User: The target is 2-amino-4-hydroxy-6-hydroxymethyldihydropteridine diphosphokinase from Bacillota.

Target sequence: MNDVYLSIGTNIGEREDNLRLALRLLAEQVTIETVSAVYETAAVGFTNQADFLNIAVHVKTALSPLAMLDVCQAIENELGRVRTIRWGPRVIDLDILLYNNENMNTERLILPHPRMYERAFVLIPLFDVVATQSEQLTKARDIVMQMDANTEGVRHVLQQQSIPSWLK

Starting minibinder: MTERQRRQLIEAFRALMRALFIAQNIGDKELAREAKDLIRRVAESREDGGPDAEEILRRAEDLLRRVRREAARR

Modelled complex:
Amino acid sequence: MNDVYLSIGTNIGEREDNLRLALRLLAEQVTIETVSAVYETAAVGFTNQADFLNIAVHVKTALSPLAMLDVCQAIENELGRVRTIRWGPRVIDLDILLYNNENMNTERLILPHPRMYERAFVLIPLFDVVATQSEQLTKARDIVMQMDANTEGVRHVLQQQSIPSWLK
Amino acid sequence: MTERQRRQLIEAFRALMRALFIAQNIGDKELAREAKDLIRRVAESREDGGPDAEEILRRAEDLLRRVRREAARR
Repeated sequence: MNDVYLSIGTNIGEREDNLRLALRLLAEQVTIETVSAVYETAAVGFTNQADFLNIAVHVKTALSPLAMLDVCQAIENELGRVRTIRWGPRVIDLDILLYNNENMNTERLILPHPRMYERAFVLIPLFDVVATQSEQLTKARDIVMQMDANTEGVRHVLQQQSIPSWLK
Repeated sequence: MTERQRRQLIEAFRALMRALFIAQNIGDKELAREAKDLIRRVAESREDGGPDAEEILRRAEDLLRRVRREAARR
């Protein structure tokens, strides 16, 4: 079994319901070990969109890295777009952050995720769910220890919940 | 290191990273420094085979309660 760390984000529609549905779909394909607290951050750029909700998830799976990517993409496609807009923005984003301690640089997938070390809204939830040690997690820890989270705009919104609570 | 000690250090680490986030978020530099010191102790304990894992976990849980209490005072 492999340890996979995911980041899930949503800023459209019923944001908490989007997270619950994404987790239910994920649980059909992999074993969810831990889900982080819910964090909120401002939308990036010049958008007037709602703030993002972000979580991190630790899963166990026998899936390969690319098969895990296929699952993430299928969930994104299943949640799709808001029903009134064919070309609208995506409802949910699922990113693979880490797969075991693997370093991978292929056309379809780069591990560790190439932007994770730059994003407080990824790293802060990640540390709610870590279950191992690695050089990759030590690097992430050191970045967070040097970070000023109150200037990054990340806010805690909802306490960490049990897996059964999420899947109801 | 025993499996129990390993789990205790992981739990301590999670609690301390959460405490650090809260302390930084409220601007309490003393609580943030306490969190960072204990995070370093987690790493040292892992290197030494986890002899103080239970004590570190107790301190981590206490610090997390303290930062949450301070955050609630606002």

All structures, and all gains or losses in binding, are computed rather than measured.

Is the binder's N25H variant expected to keep, gain or lose binding?

Reply: It is likely to lose a great deal. N25, on binder helix 1, only grazes the target's N150 and V154, yet histidine there leaves no reliable binding pose. Such light contacts do not explain the size of the loss. The starting design remains the template.

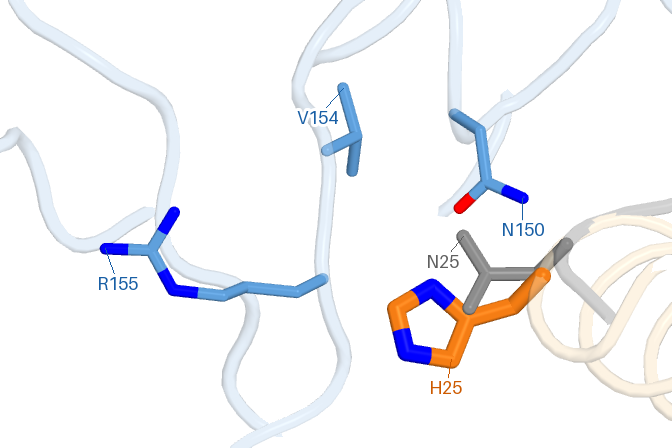
N25H beside target N150, V154 and R155, with the old side chain gray, the new one orange and target residues blue. Only one of the repeated predictions is pictured each time, with dashes for its possible hydrogen bonds; some don't hold up in repeat predictions, and the text doesn't count them.

User: Can F13Y/Q24E/K36E be regarded as beneficial?

Reply: No, it is predicted to be strongly detrimental. In the template, F13 rests against target F127, V130 and R141, while Q24 and K36 hydrogen-bond to the target backbone at M147 and M145, respectively. The variant cannot be placed reliably. Glutamate cannot donate hydrogen bonds to backbone carbonyls, which may contribute.

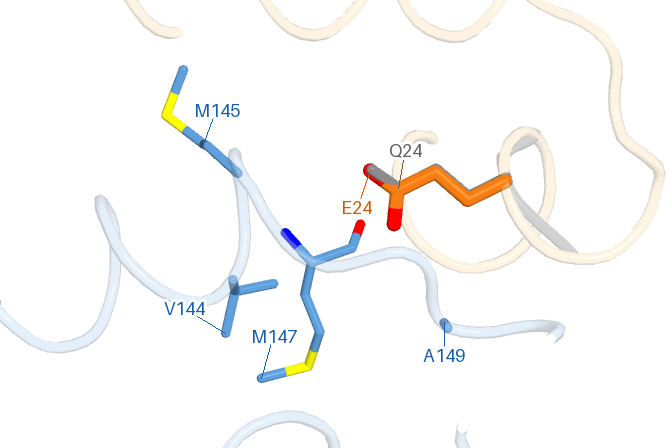
Q24E overlaid on the template's pose, near target M145 and M147.

User: Is R18A/E44R/R46E expected to enhance or reduce affinity?

Reply: It is expected to reduce it sharply. Binder R18 forms a salt bridge with target D128 and a hydrogen bond with Q160; alanine loses both. Binder position 46 trades packing against target Q133 for a salt bridge with R141, while position 44 has no lasting contact either way. The new bridge and gains elsewhere apparently cannot offset losing R18 and some packing along helix 1.

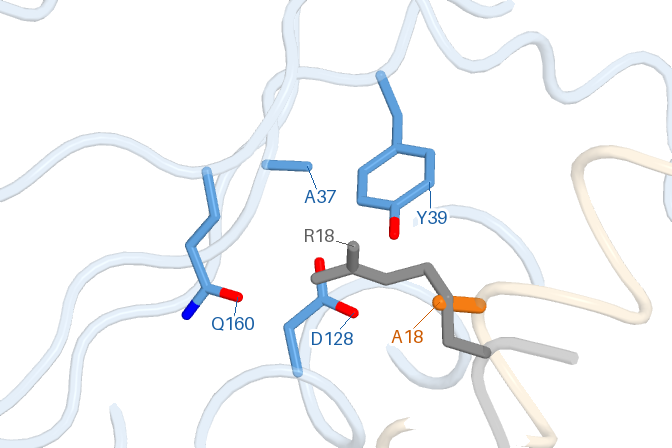
R18A with target Y39, D128 and Q160.

User: Is I10F/L20I/R46T a weaker or stronger partner?

Reply: Much weaker, by prediction. The template's I10, L20 and R46 lie against target A131, M145 and Q133, respectively, and the variant has no dependable pose. A bulky ring might crowd A131, and beta-branched residues tend to suit helices poorly, but neither effect is isolated.

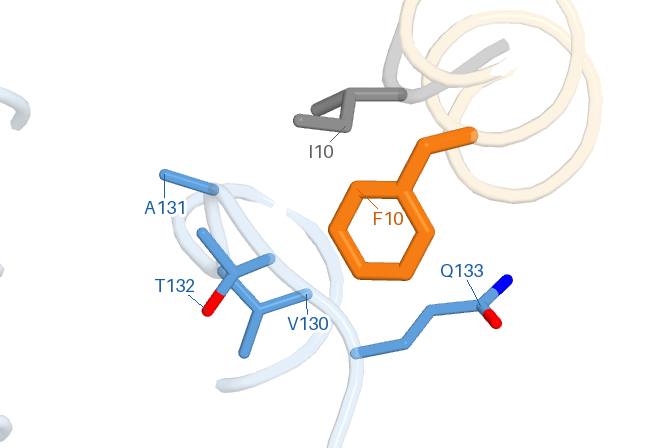
I10F beside target V130, A131 and Q133.

User: Should R6K/N25E/K36L keep, gain or lose binding?

Reply: It is likely to lose heavily, with no convincing complex. Binder R6 and N25 only brush the target, but K36 both packs against target M145 and hydrogen-bonds to its backbone. Leucine cannot supply that bond, which is one possible cause.

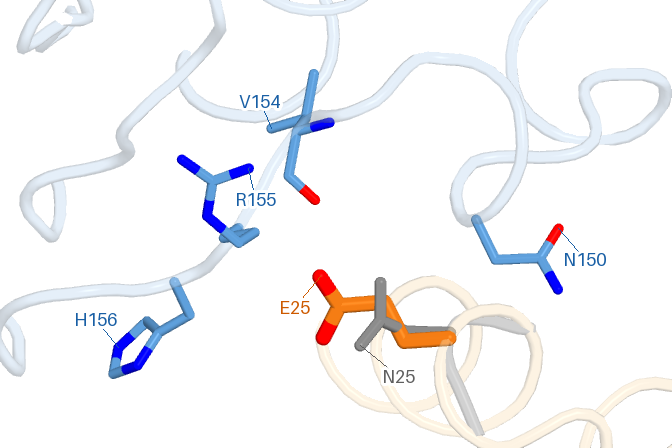
N25E overlaid on the template's pose, near target N150, V154 and H156.

User: Does R14I/R18N/F21L benefit engagement of the target?

Reply: No, it is modelled as very detrimental, and its placement is uncertain. Binder R14 hydrogen-bonds to the backbone of target V129 and V130, R18 pairs with target D128, and F21 sits among target Y39, I124, V154 and H156. The shorter replacements plausibly weaken several anchors at once.

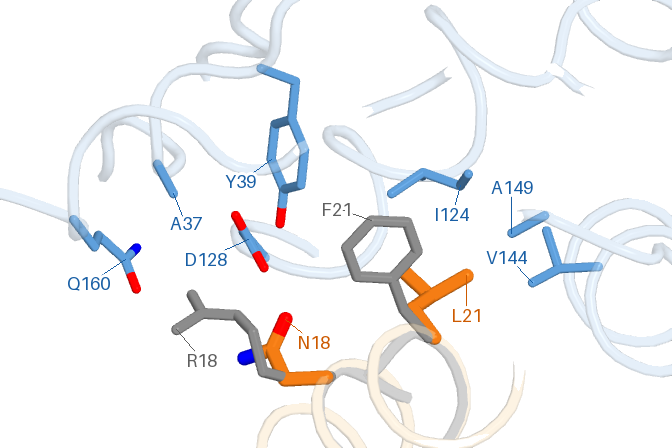
F21L and R18N overlaid on the template's pose, with target Y39, I124, D128 and Q160.

User: Would R18K/N25D/I39N be affinity-enhancing or affinity-reducing?

Reply: It is expected to be strongly reducing, and no clear pose emerges. Binder I39 covers target R141 and M145, a packing role that polar asparagine probably fills poorly. Lysine keeps the charge of binder R18 but not its hydrogen-bonding geometry, and N25D adds a charge at the rim. Any of these could matter.

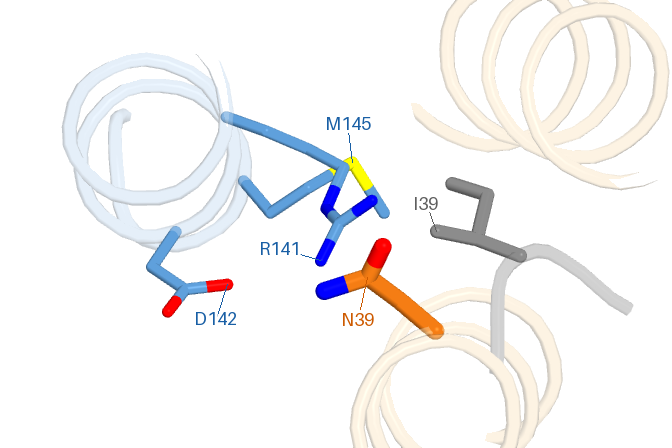
I39N near target R141, D142 and M145.

User: Does L20W/N25H/R46H make a weaker or stronger partner?

Reply: A far weaker one, the prediction suggests. Binder W20 and H46 retain the packing against target M145 and Q133, and binder H25 and Q24 gain hydrogen bonds to target N150. Binder M17 loses touch with target V144, but the contacts hardly account for so large a drop.

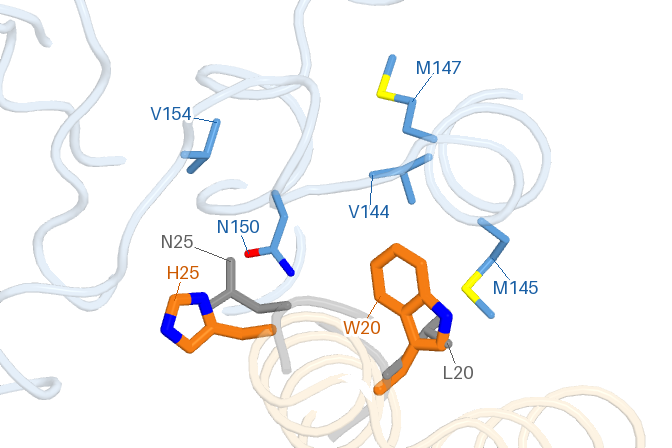
N25H and L20W with target M145, N150 and V154.

User: Is R14L/L20M/I39K likely to keep, gain or lose binding?

Reply: A large loss is predicted, with no settled pose. Leucine cannot reproduce binder R14's hydrogen bonds to the target backbone. Binder L20 and I39 both meet target M145, and lysine at 39 may also be repelled by target R141.

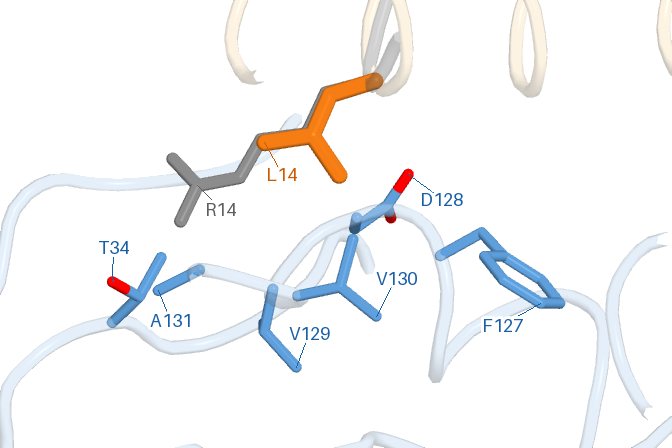
R14L overlaid on the template's pose, beside target D128, V129 and V130.

User: Can F21Y be considered beneficial?

Reply: No, it is computed to be highly detrimental. A single added hydroxyl leaves the binder without a trustworthy pose. The site formed by target Y39, I124, V154 and H156 may lack room for it, or a hydrogen-bond partner. The template is still the starting design.

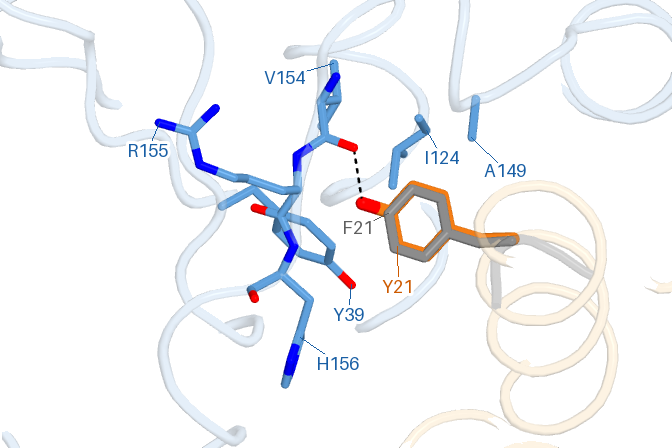
F21Y among target Y39, I124, V154 and H156.

User: Is F13L/M17F/A43E expected to raise or lower affinity?

Reply: It is expected to raise it, and this variant becomes the template. Binder F17 keeps methionine's contacts with target F127, R141 and V144 and adds M145, while L13 gives up phenylalanine's contacts. Where binder A43 hardly reaches target R141, E43 packs against it and forms a salt bridge.

Nearby, binder Q24 gains target D148 and the A149 backbone, F21 gains target V144 but loses Y39, and L20 leaves target M145. The relocated aromatic ring and the new charge pair may both help, though their effects cannot be separated.

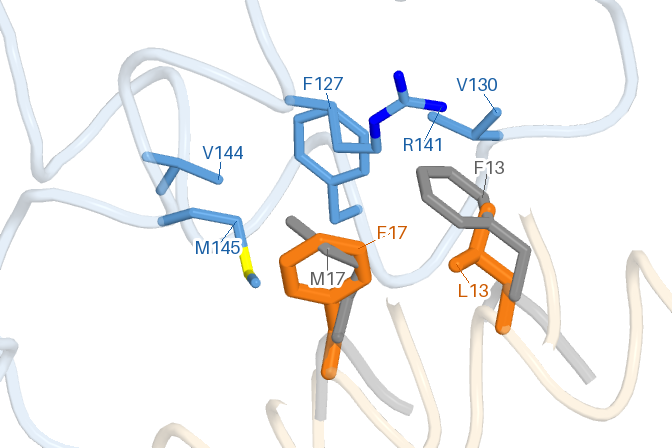
M17F and F13L with target F127, V130, R141, V144 and M145.

User: Is F21T a weaker or stronger partner than this template?

Reply: Stronger, by prediction, and it is carried forward. Binder F21 contacts target I124, V144 and A149; threonine keeps I124 and picks up Y39. Binder R14 and R18 also gain packing against target V130 and H156, respectively. A smaller side chain may let helix 1 settle better, consistent with the loss from the larger tyrosine, although that comparison uses the earlier template.

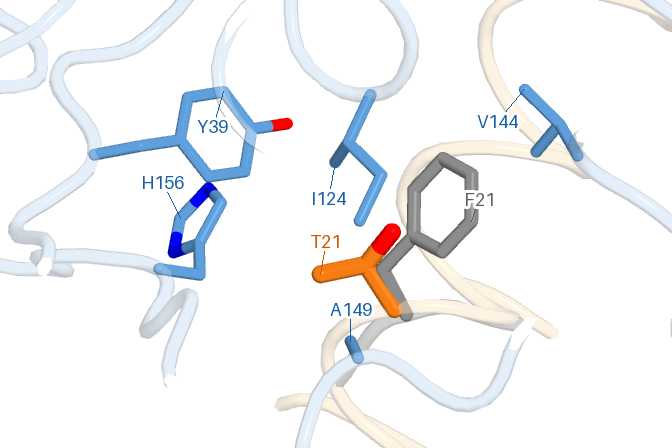
F21T with target Y39, I124, V144 and A149.

User: Would E11L/L16A/E30R keep, gain or lose binding?

Reply: It is likely to gain binding, and it becomes the template. None of these binder positions holds a persistent contact with the target before or after, so the contacts offer no explanation. An effect on the binder's own fold or charge is possible.

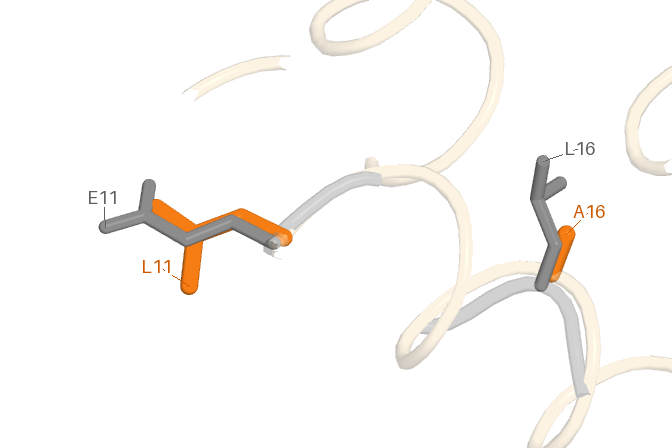
E11L and L16A, with no target residue close enough to draw.

User: Is R14I/F17Q/N25W beneficial for engagement?

Reply: No, it is predicted to be severely detrimental, with no reliable placement. In the current template, N25 hydrogen-bonds to the backbone of target V154 and H156, where tryptophan may not fit. The variant also removes binder R14's hydrogen-bonding group and F17's ring, so the cause may be shared.

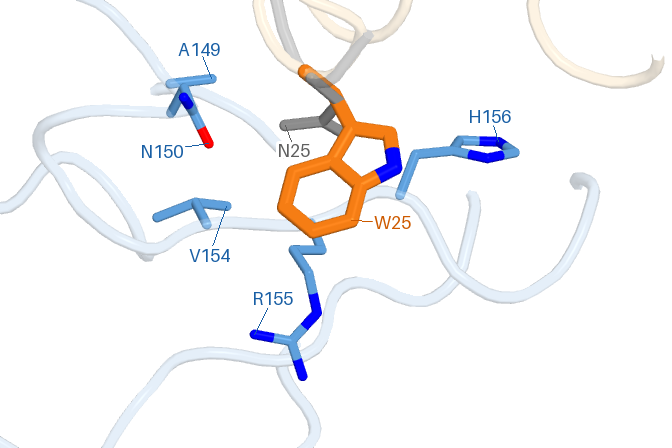
N25W overlaid on the template's pose, near target N150, V154 and H156.

User: Should R14Y/F17M/I22Q enhance or reduce affinity?

Reply: A steep reduction is expected, and the pose is unresolved. Binder R14 lies along target D128, V129 and V130, and I22 leans on target H156. Restoring methionine at binder position 17 while 13 remains leucine leaves neither with a ring against target F127, which could add to the damage.

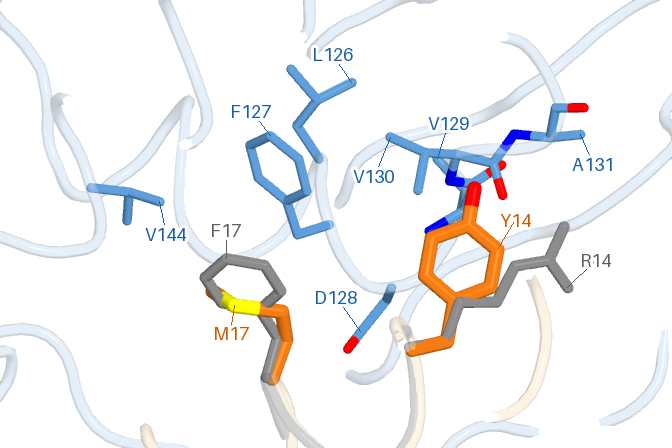
R14Y and F17M overlaid on the template's pose, with target F127, D128, V130 and V144.

User: Is R14V/K36I/R68H a weaker or stronger partner?

Reply: Far weaker, it appears from the modelling, with no well-defined complex. Valine and isoleucine cannot replace the hydrogen bonds from binder R14 and K36 to the target backbone at V130 and M145, a plausible cause. R68, on binder helix 3, has no stable target contact in the template.

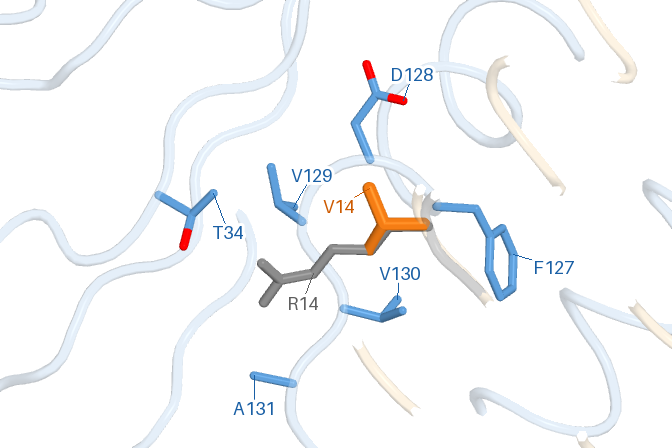
R14V overlaid on the template's pose, beside target D128, V129 and V130.

User: Which design is best overall, and what does this target want?

Reply: The best carries E11L/F13L/L16A/M17F/F21T/E30R/A43E. It is predicted to be far better than the start, with a confidently modelled interface.

Its sequence: MTERQRRQLILALRAAFRALTIAQNIGDKRLAREAKDLIRRVEESREDGGPDAEEILRRAEDLLRRVRREAARR

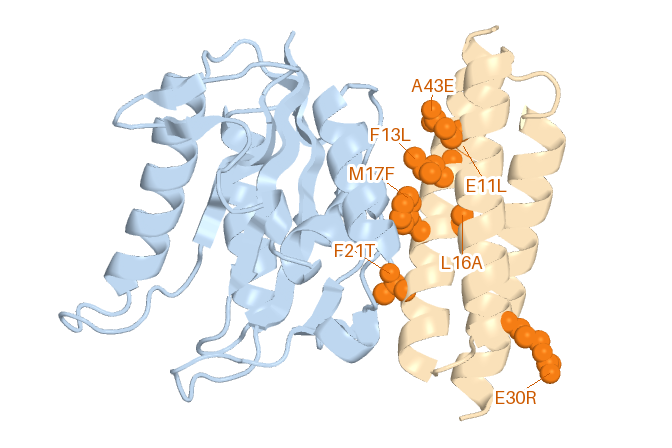
The whole final complex, with the target pale blue, the binder pale orange and side chains that differ from the start as orange spheres.

The predictions favor a hydrophobic center ringed by polar anchors. On binder helix 1, aromatic F17 covers target F127, R141, V144 and M145, and small T21 fits against target Y39 and I124. Arginines at binder positions 14 and 18 reach the target's V130 backbone and D128 carboxylate, respectively. The binder's Q24 and N25 amides bond to target backbone, while its I10 and I22 add packing.

On binder helix 2, K36 bonds to the backbone of target M145, nonpolar I39 packs against M145 and R141, acidic E43 pairs with that same arginine, and R46 bonds to target Q133.

The clearest things to avoid are tyrosine at binder position 21 and histidine at 25, each unfavorable alone in the starting design. Every variant replacing binder R14, R18, K36, I39 or R46 also fares far worse, though always alongside other mutations, so the predictions favor keeping them without establishing what each contributes.